# Mutations in a minibinder against a DUF4174 domain-containing protein

The target was a DUF4174 domain-containing protein from Flavobacteriaceae.

Target sequence: MKRIANLALILFSISASAQEDFAKYKWRNRIVVLSTQDLTSEKFISQWERVKSSPKKLDDRNILLFALAKGRIYDKDLKALSGFHVSPLRKRYDIPTNFEGFTLIGKDGGVKMQKNVPFDVVAIFETIDNMPMRQREMRENLDD

Starting binder sequence: DSIPRRFKRLKLKTIINLKEEKVNDAAKAGDSATMISTLKELIANVKEMRAKYPGANEAEMKAVLAESEALLAQVEAQ

Predicted structure:
């Protein structure tokens, strides 16, 4: 029994993390957390696909994408991440337990925007593009 | 793939991910009955994925199928 349980954990454990929160991304990445009550719902899956359909726009703005459901955080491939304490994370970023929508966290670690599903992904990019730090980045990244 | 086909594929892939998670949780809890029932469902879902979406996530789906079948045999033999 104990040996089989260990083997099952090894076989299906593809992420290992000793200490997980979003603090390590501060000043490097913006974060979009898409919250749902059901990762398999049409509402979530369709919204998730729309966000993921703009990979160059996400990368250009240093956006990391996560999902949040039922006390777990999921990566961009919807694989569960270990080591996150979801209740403290919800408190820190003002994400209610029944919230269905996105939370945009800026590079300074602050909540910049929240909107319920359905939302227009363009609104995320436009909000970011109007921030002073983003405008500075665009000027600094110009290479003629 | 068309948008409707990619949506259906992502939904099935997500179901597969959640069942892998459920097997791991059951293993941590020593719950062999849940492991067995969930592994049977997982194997069926992976076979459906491979049949409906050949080539999609192929290496992963082959590995998950082999690992799930081996684990099911081990748990049922206990």
């Amino acid at each position: 029994m104990k040996r089989i349980a260990n083997l099952a954990l090894i076989l299906f454990s593809i992420s290992a993390s000793a200490q997980e929160d979003f603090a390590k991304y501060k000043w490097r990445n913006r974060i979009v957390v898409l919250s749902t009550q059901d990762l398999t719902s049409e509402k979530f899956i369709s919204q998730w696909e729309r966000v993921k359909s703009s990979p160059k726009k996400l990368d250009d703005r240093n956006i990391l994408l996560f999902a949040l459901a039922k006390g777990r955080i999921y990566d961009k491939d919807l694989k569960a991440l270990s080591g996150f304490h979801v209740s403290p994370l919800r408190k820190r970023y003002d994400i209610p337990t029944n919230f269905e929508g996105f939370t945009l966290i800026g590079k300074d670690g602050g909540v910049k925007m929240q909107k319920n599903v359905p939302f227009d992904v363009v609104a995320i990019f436009e909000t970011i593009d109007n921030m002073p730090m983003r405008q500075r980045e665009m000027r600094e990244n110009l290479d003629d | 793939d068309s948008i409707p086909r990619r949506f259906k594929r992502l939904k099935l892939k997500t179901i597969i991910n959640l069942k892998e998670e459920k097997v791991n949780d059951a293993a941590k809890a020593g719950d062999s009955a849940t492991m067995i029932s969930t592994l049977k469902e997982l194997i069926a879902n992976v076979k459906e994925m491979r049949a409906k979406y050949p080539g999609a996530n192929e290496a992963e789906m082959k590995a998950v199928l082999a690992e799930s079948e081996a684990l099911l045999a081990q748990v049922e033999a206990q």

All structures and binding outcomes described here were computed, not measured.

## 1. N17W

N17W, in binder helix 1, greatly reduced predicted binding relative to the starting design, the initial reference. The asparagine had hydrogen-bonded to target K79 and the backbone of target D77 and L78. A bulky indole probably could not reproduce these bonds.

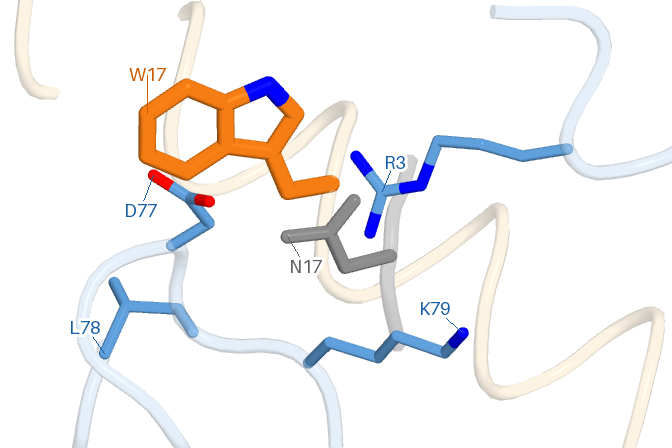
N17W beside target D77, L78 and K79, with the old side chain gray, the new one orange and target residues blue. Here and below, any dashes link polar atoms that lie close in one sampled model; a bond that most other predictions lack is treated as absent in the text.

## 2. V23G

Predicted binding fell sharply with V23G in helix 1. Valine had rested against target F12, whereas the variant could not be placed reliably on the target. Glycine removed a nonpolar side chain and may also have loosened the helix.

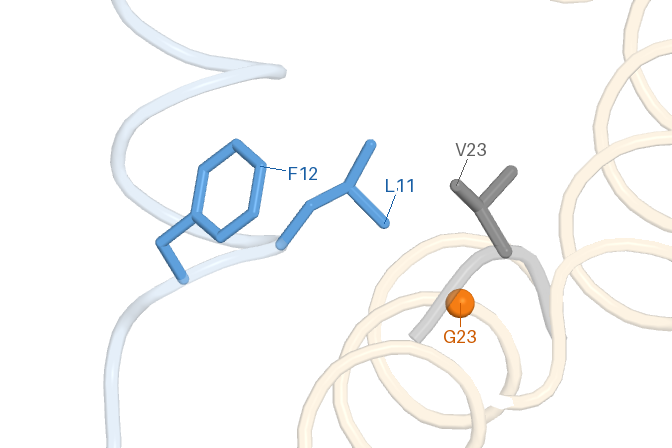
V23G with target L11 and F12.

## 3. L18D/E21V

The helix 1 pair L18D/E21V strongly reduced predicted binding. Binder L18 had contacted target L39 and Y74, while binder E21 formed a salt bridge with target R72 and a hydrogen bond with Y74. Either adding charge to a nonpolar contact or removing the polar bonds could have been responsible.

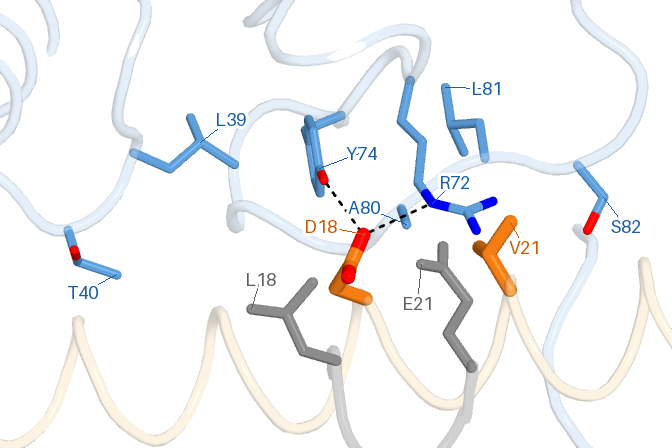
L18D/E21V near target L39, R72, Y74 and A80.

## 4. T14Y/K28V

With T14Y/K28V, both in helix 1, predicted binding was much reduced. Binder T14 had fitted against target L39 and T40, where a tyrosine ring may have been too large. Binder K28 had no consistent partner, but its mutation could not be excluded as a cause.

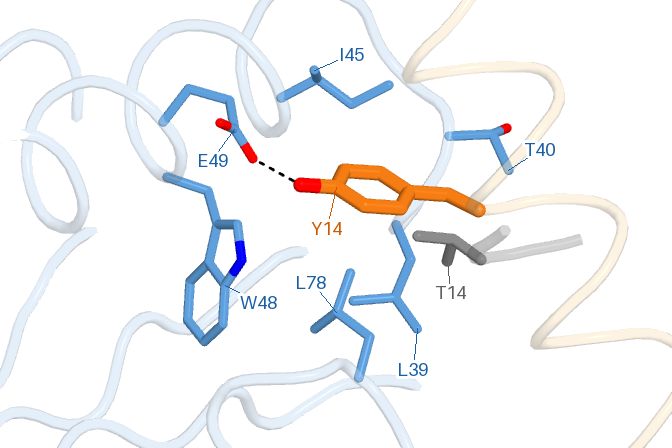
T14Y among target L39, T40, I45 and L78.

## 5. N17D

N17D caused a large reduction in predicted binding. Aspartate is about the size of asparagine, but its charged side chain cannot donate hydrogen bonds. Together with step 1, this suggested that the target backbone at D77 and L78 favored a compact, neutral amide.

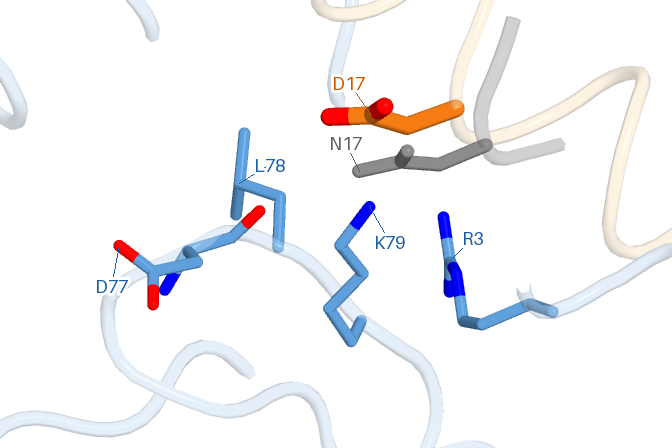
N17D beside target D77, L78 and K79.

## 6. V23I/L71Y

Combining V23I/L71Y, in helices 1 and 3, markedly reduced predicted binding. The original side chains had touched target F12 and L11, respectively. Both replacements were larger and may have crowded this hydrophobic loop, although no dependable model of the complex was obtained.

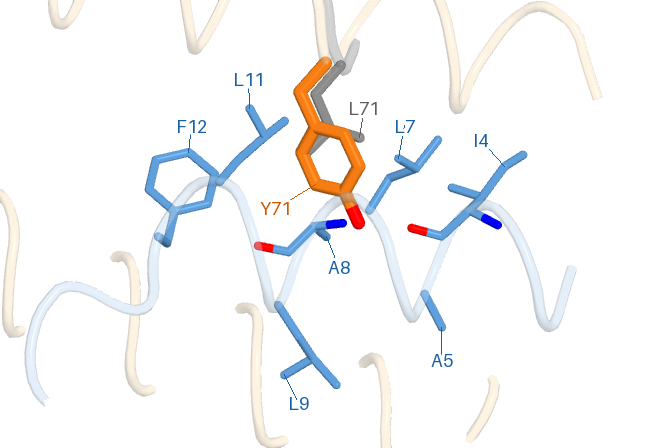
L71Y overlaid on the reference pose, near target L9, L11 and F12.

## 7. N24M/A27V

N24M/A27V, in helix 1, left predicted binding far below the reference. Binder N24 had lain against target F12, and binder A27 had only grazed target A5 and A8. Greater hydrophobicity might have seemed suited to these neighbors, and the contacts did not explain the loss.

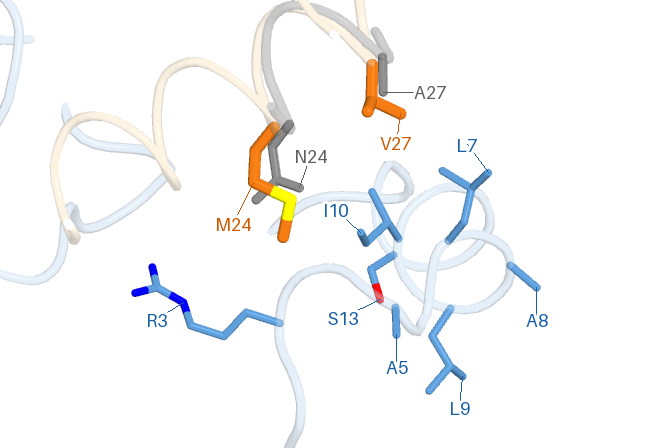
N24M/A27V with target A5, A8, L9 and S13.

## 8. E21R

Predicted binding was greatly reduced by E21R alone. The mutation replaced the acidic partner of target R72 with a like charge. Repulsion, along with disruption of the hydrogen bond to target Y74, was a plausible cause.

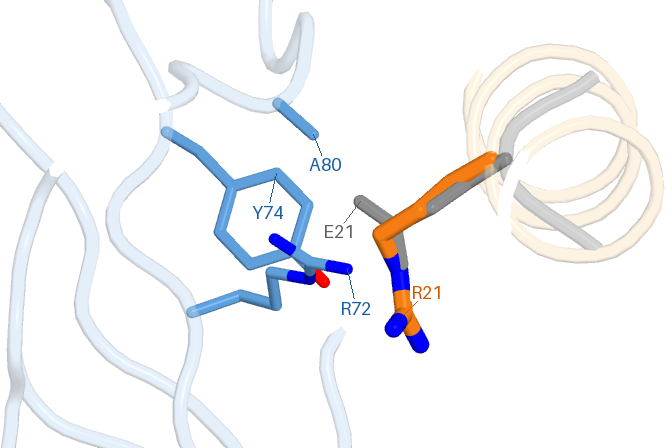
E21R beside target R72, Y74 and A80.

## 9. L10F/N17D

L10F/N17D also reduced predicted binding severely. Binder L10, in helix 1, had sat against I45 and E49 of a target helix. Because N17D had already produced a large loss alone, this step revealed little about tolerance for phenylalanine.

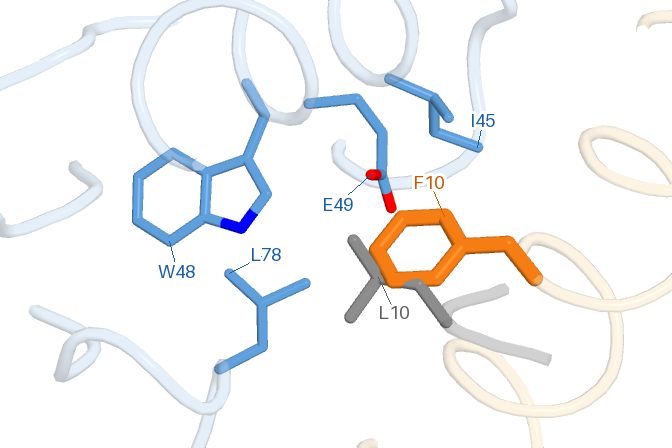
L10F near target I45, W48 and E49.

## 10. D25H/E60D

A steep reduction in predicted binding followed D25H/E60D. Binder D25 in helix 1 had formed a salt bridge with target R72, and binder E60 in helix 3 another with target K79. Histidine removed one negative charge and aspartate shortened the reach of the other, so either bridge may have suffered.

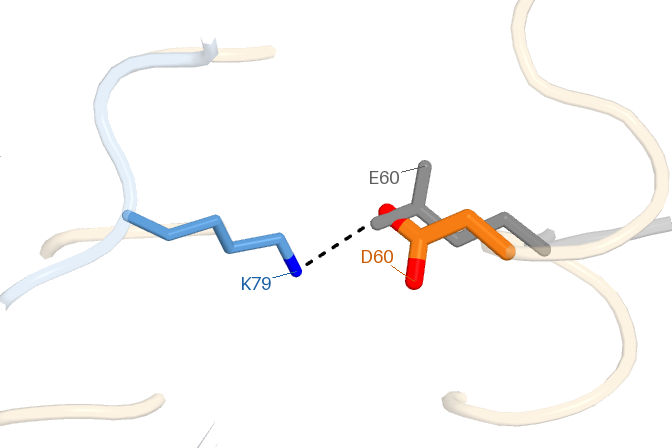
E60D with target K79.

## 11. K13E/N24I

The helix 1 mutations K13E/N24I greatly reduced predicted binding. Binder K13 had been close to the like charge of target K79, so reversing it looked favorable in principle. Binder N24, which had contacted target F12, was also replaced in step 7; it may have mattered, but neither step isolated it.

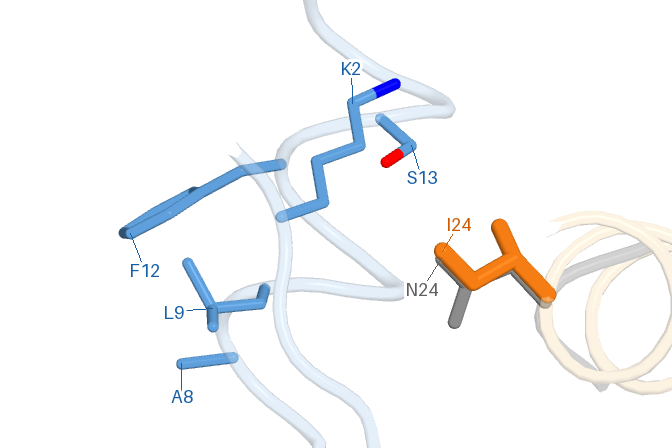
N24I near target L9, F12 and S13.

## 12. E20Q

E20Q, in helix 1, greatly improved predicted binding, and the variant became the reference. Glutamate had contacted target F12 and formed a salt bridge with target K79. Glutamine kept the F12 contact without the bridge, and the binder shifted on the target. A neutral amide may have been easier to bury beside the aromatic ring, although the shift made the cause uncertain.

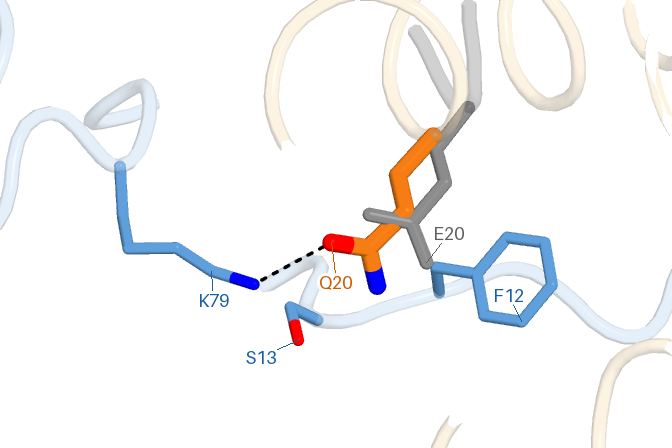
E20Q with target F12, S13 and K79.

## 13. T14V/E67K

Adding T14V/E67K left predicted binding essentially unchanged, and the pair was not kept. Valine, similar in shape to threonine, preserved the contacts with target L39 and L78 seen in the new reference. In helix 3, binder E67 had only brushed target F12, whereas lysine lay along target I10, L11 and F12 and hydrogen-bonded to the L11 backbone.

Elsewhere, binder K11 and A27 gained contacts with target I45 and L11, respectively. Binder N17 lost its packing against target K79, and binder K13 was no longer near that like charge. These changes may have offset one another.

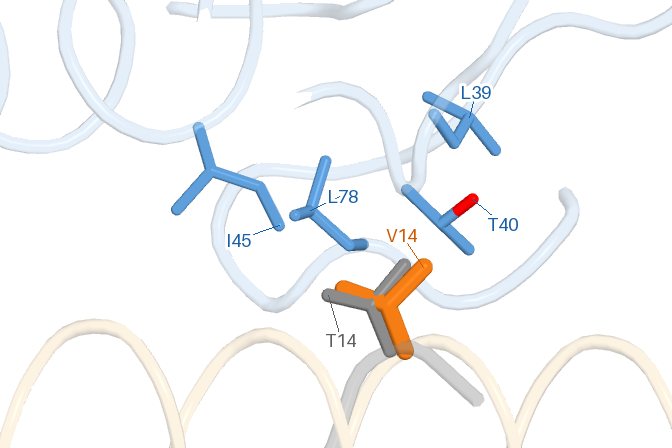
T14V among target L39, T40, I45 and L78.

## 14. E21K/A27N

Predicted binding dropped substantially with E21K/A27N. As in step 8, a positive side chain replaced the partner of target R72, probably causing repulsion. Binder A27 had lightly touched target L9 and L11, and a polar residue there may have added to the loss.

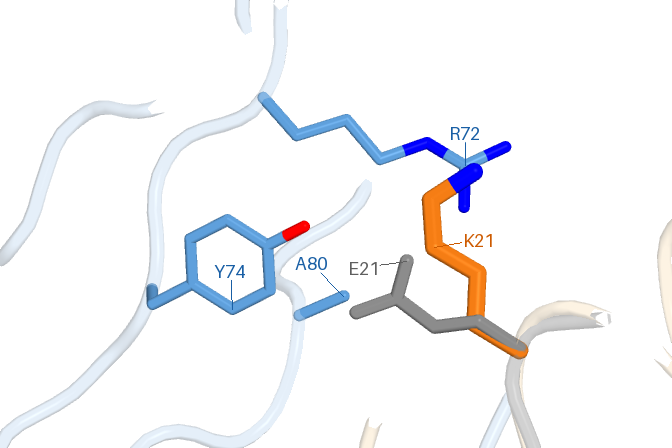
E21K overlaid on the reference pose, beside target R72, Y74 and A80.

## 15. E21W

E21W strongly reduced predicted binding. Tryptophan offered a broad surface for target Y74 and A80 but no charge to pair with target R72. Every variant lacking binder E21 had fared poorly, consistent with a need for its carboxylate.

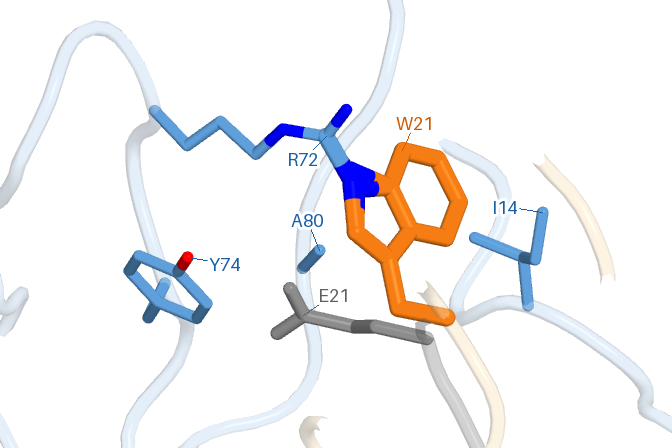
E21W near target R72, Y74 and A80.

## 16. M35Y/S68M

M35Y/S68M, in helices 2 and 3, gave much reduced predicted binding. Binder M35 had made no stable contact, and binder S68 only a marginal one with target F12. These sparse contacts did not account for the result; the bulkier residues may have disturbed the binder's own packing.

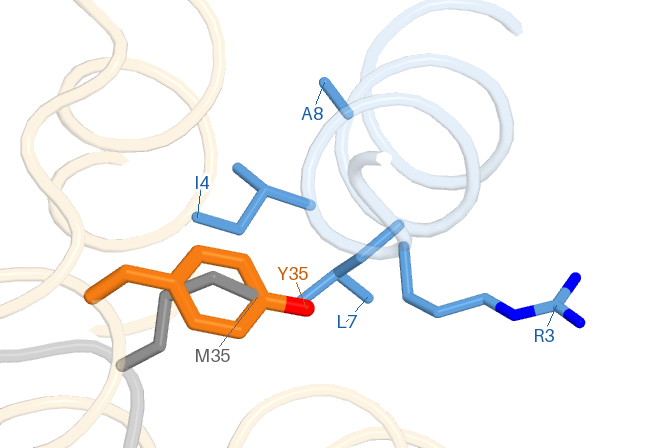
M35Y with target R3, I4, L7 and A8.

## 17. K11W/Q20F

With K11W/Q20F in helix 1, predicted binding was sharply reduced. Binder K11 had skimmed target T40 and I45, while binder Q20 had rested on target F12. Either new aromatic group may have crowded the interface, but the modelled complex was too uncertain to tell.

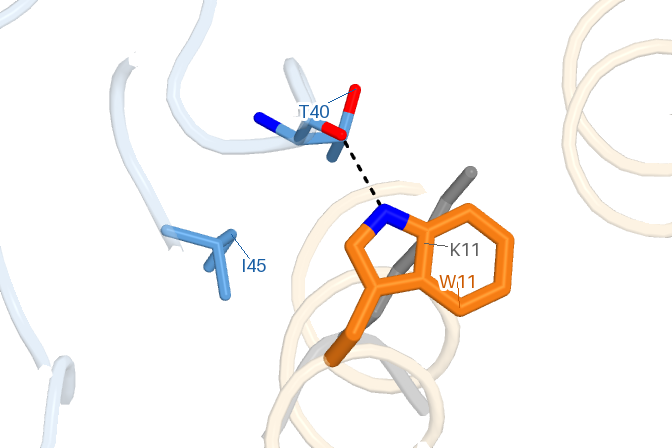
K11W beside target T40 and I45.

## 18. F7N/E67K

F7N/E67K improved predicted binding, and both mutations entered the reference. In helix 1, binder F7 had contacted target E42 and I45; asparagine retained only I45. Binder K67 replaced a glancing contact with packing along target I10, L11 and F12, plus hydrogen bonds to the I10 and L11 backbone. Binder K11, A27 and M35 also gained contacts with target I45, L11 and I4, respectively.

Lysine's long aliphatic chain and terminal amine plausibly suited a hydrophobic loop with accessible backbone carbonyls. However, E67K had brought no net gain alongside T14V, so neither mutation could be credited alone.

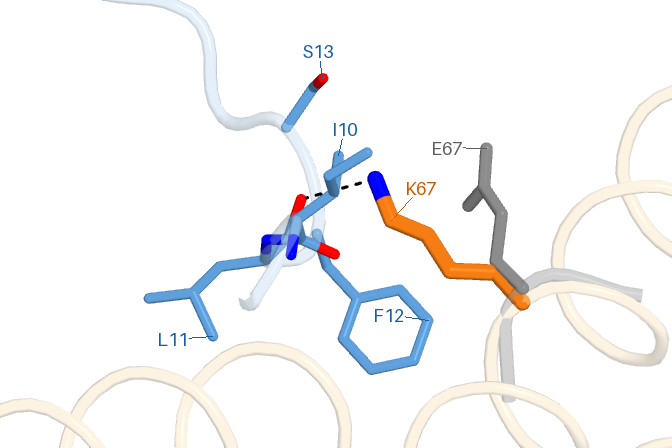
E67K with target I10, L11, F12 and S13.

## Final design and target preferences

The best design was E20Q/F7N/E67K, with greatly improved predicted binding over the start and a confidently modelled interface.

Final binder sequence: DSIPRRNKRLKLKTIINLKQEKVNDAAKAGDSATMISTLKELIANVKEMRAKYPGANEAEMKAVLAKSEALLAQVEAQ

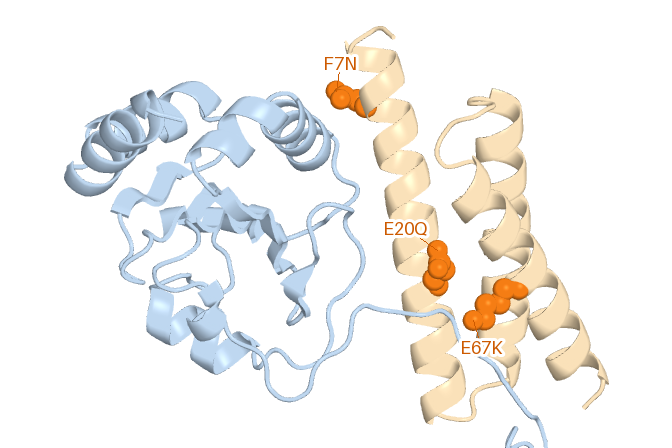
The final complex, with the target pale blue, the binder pale orange and the mutated side chains as orange spheres.

The predictions favored specific polar contacts along binder helix 1: an asparagine at position 17 for the target D77 and L78 backbone, and a glutamate at 21 for target R72 and Y74. Binder R6, D25 and E60 supplied opposite charges to target E49, R72 and K79, respectively. Binder L10, T14 and L18 provided moderately sized side chains for the target surface around I45, L39 and Y74.

At the target's hydrophobic loop around F12, the predictions favored neutral glutamine over glutamate at binder position 20, and valine over glycine at 23. Binder N24, L39, L42, K67 and L71 completed this site, although their individual contributions were not established.

The predictions argued against replacing binder N17 or E21, or removing the side chain of binder V23. They also disfavored added aromatic bulk: every variant that introduced tryptophan, tyrosine or phenylalanine had greatly reduced predicted binding, though most carried a second mutation.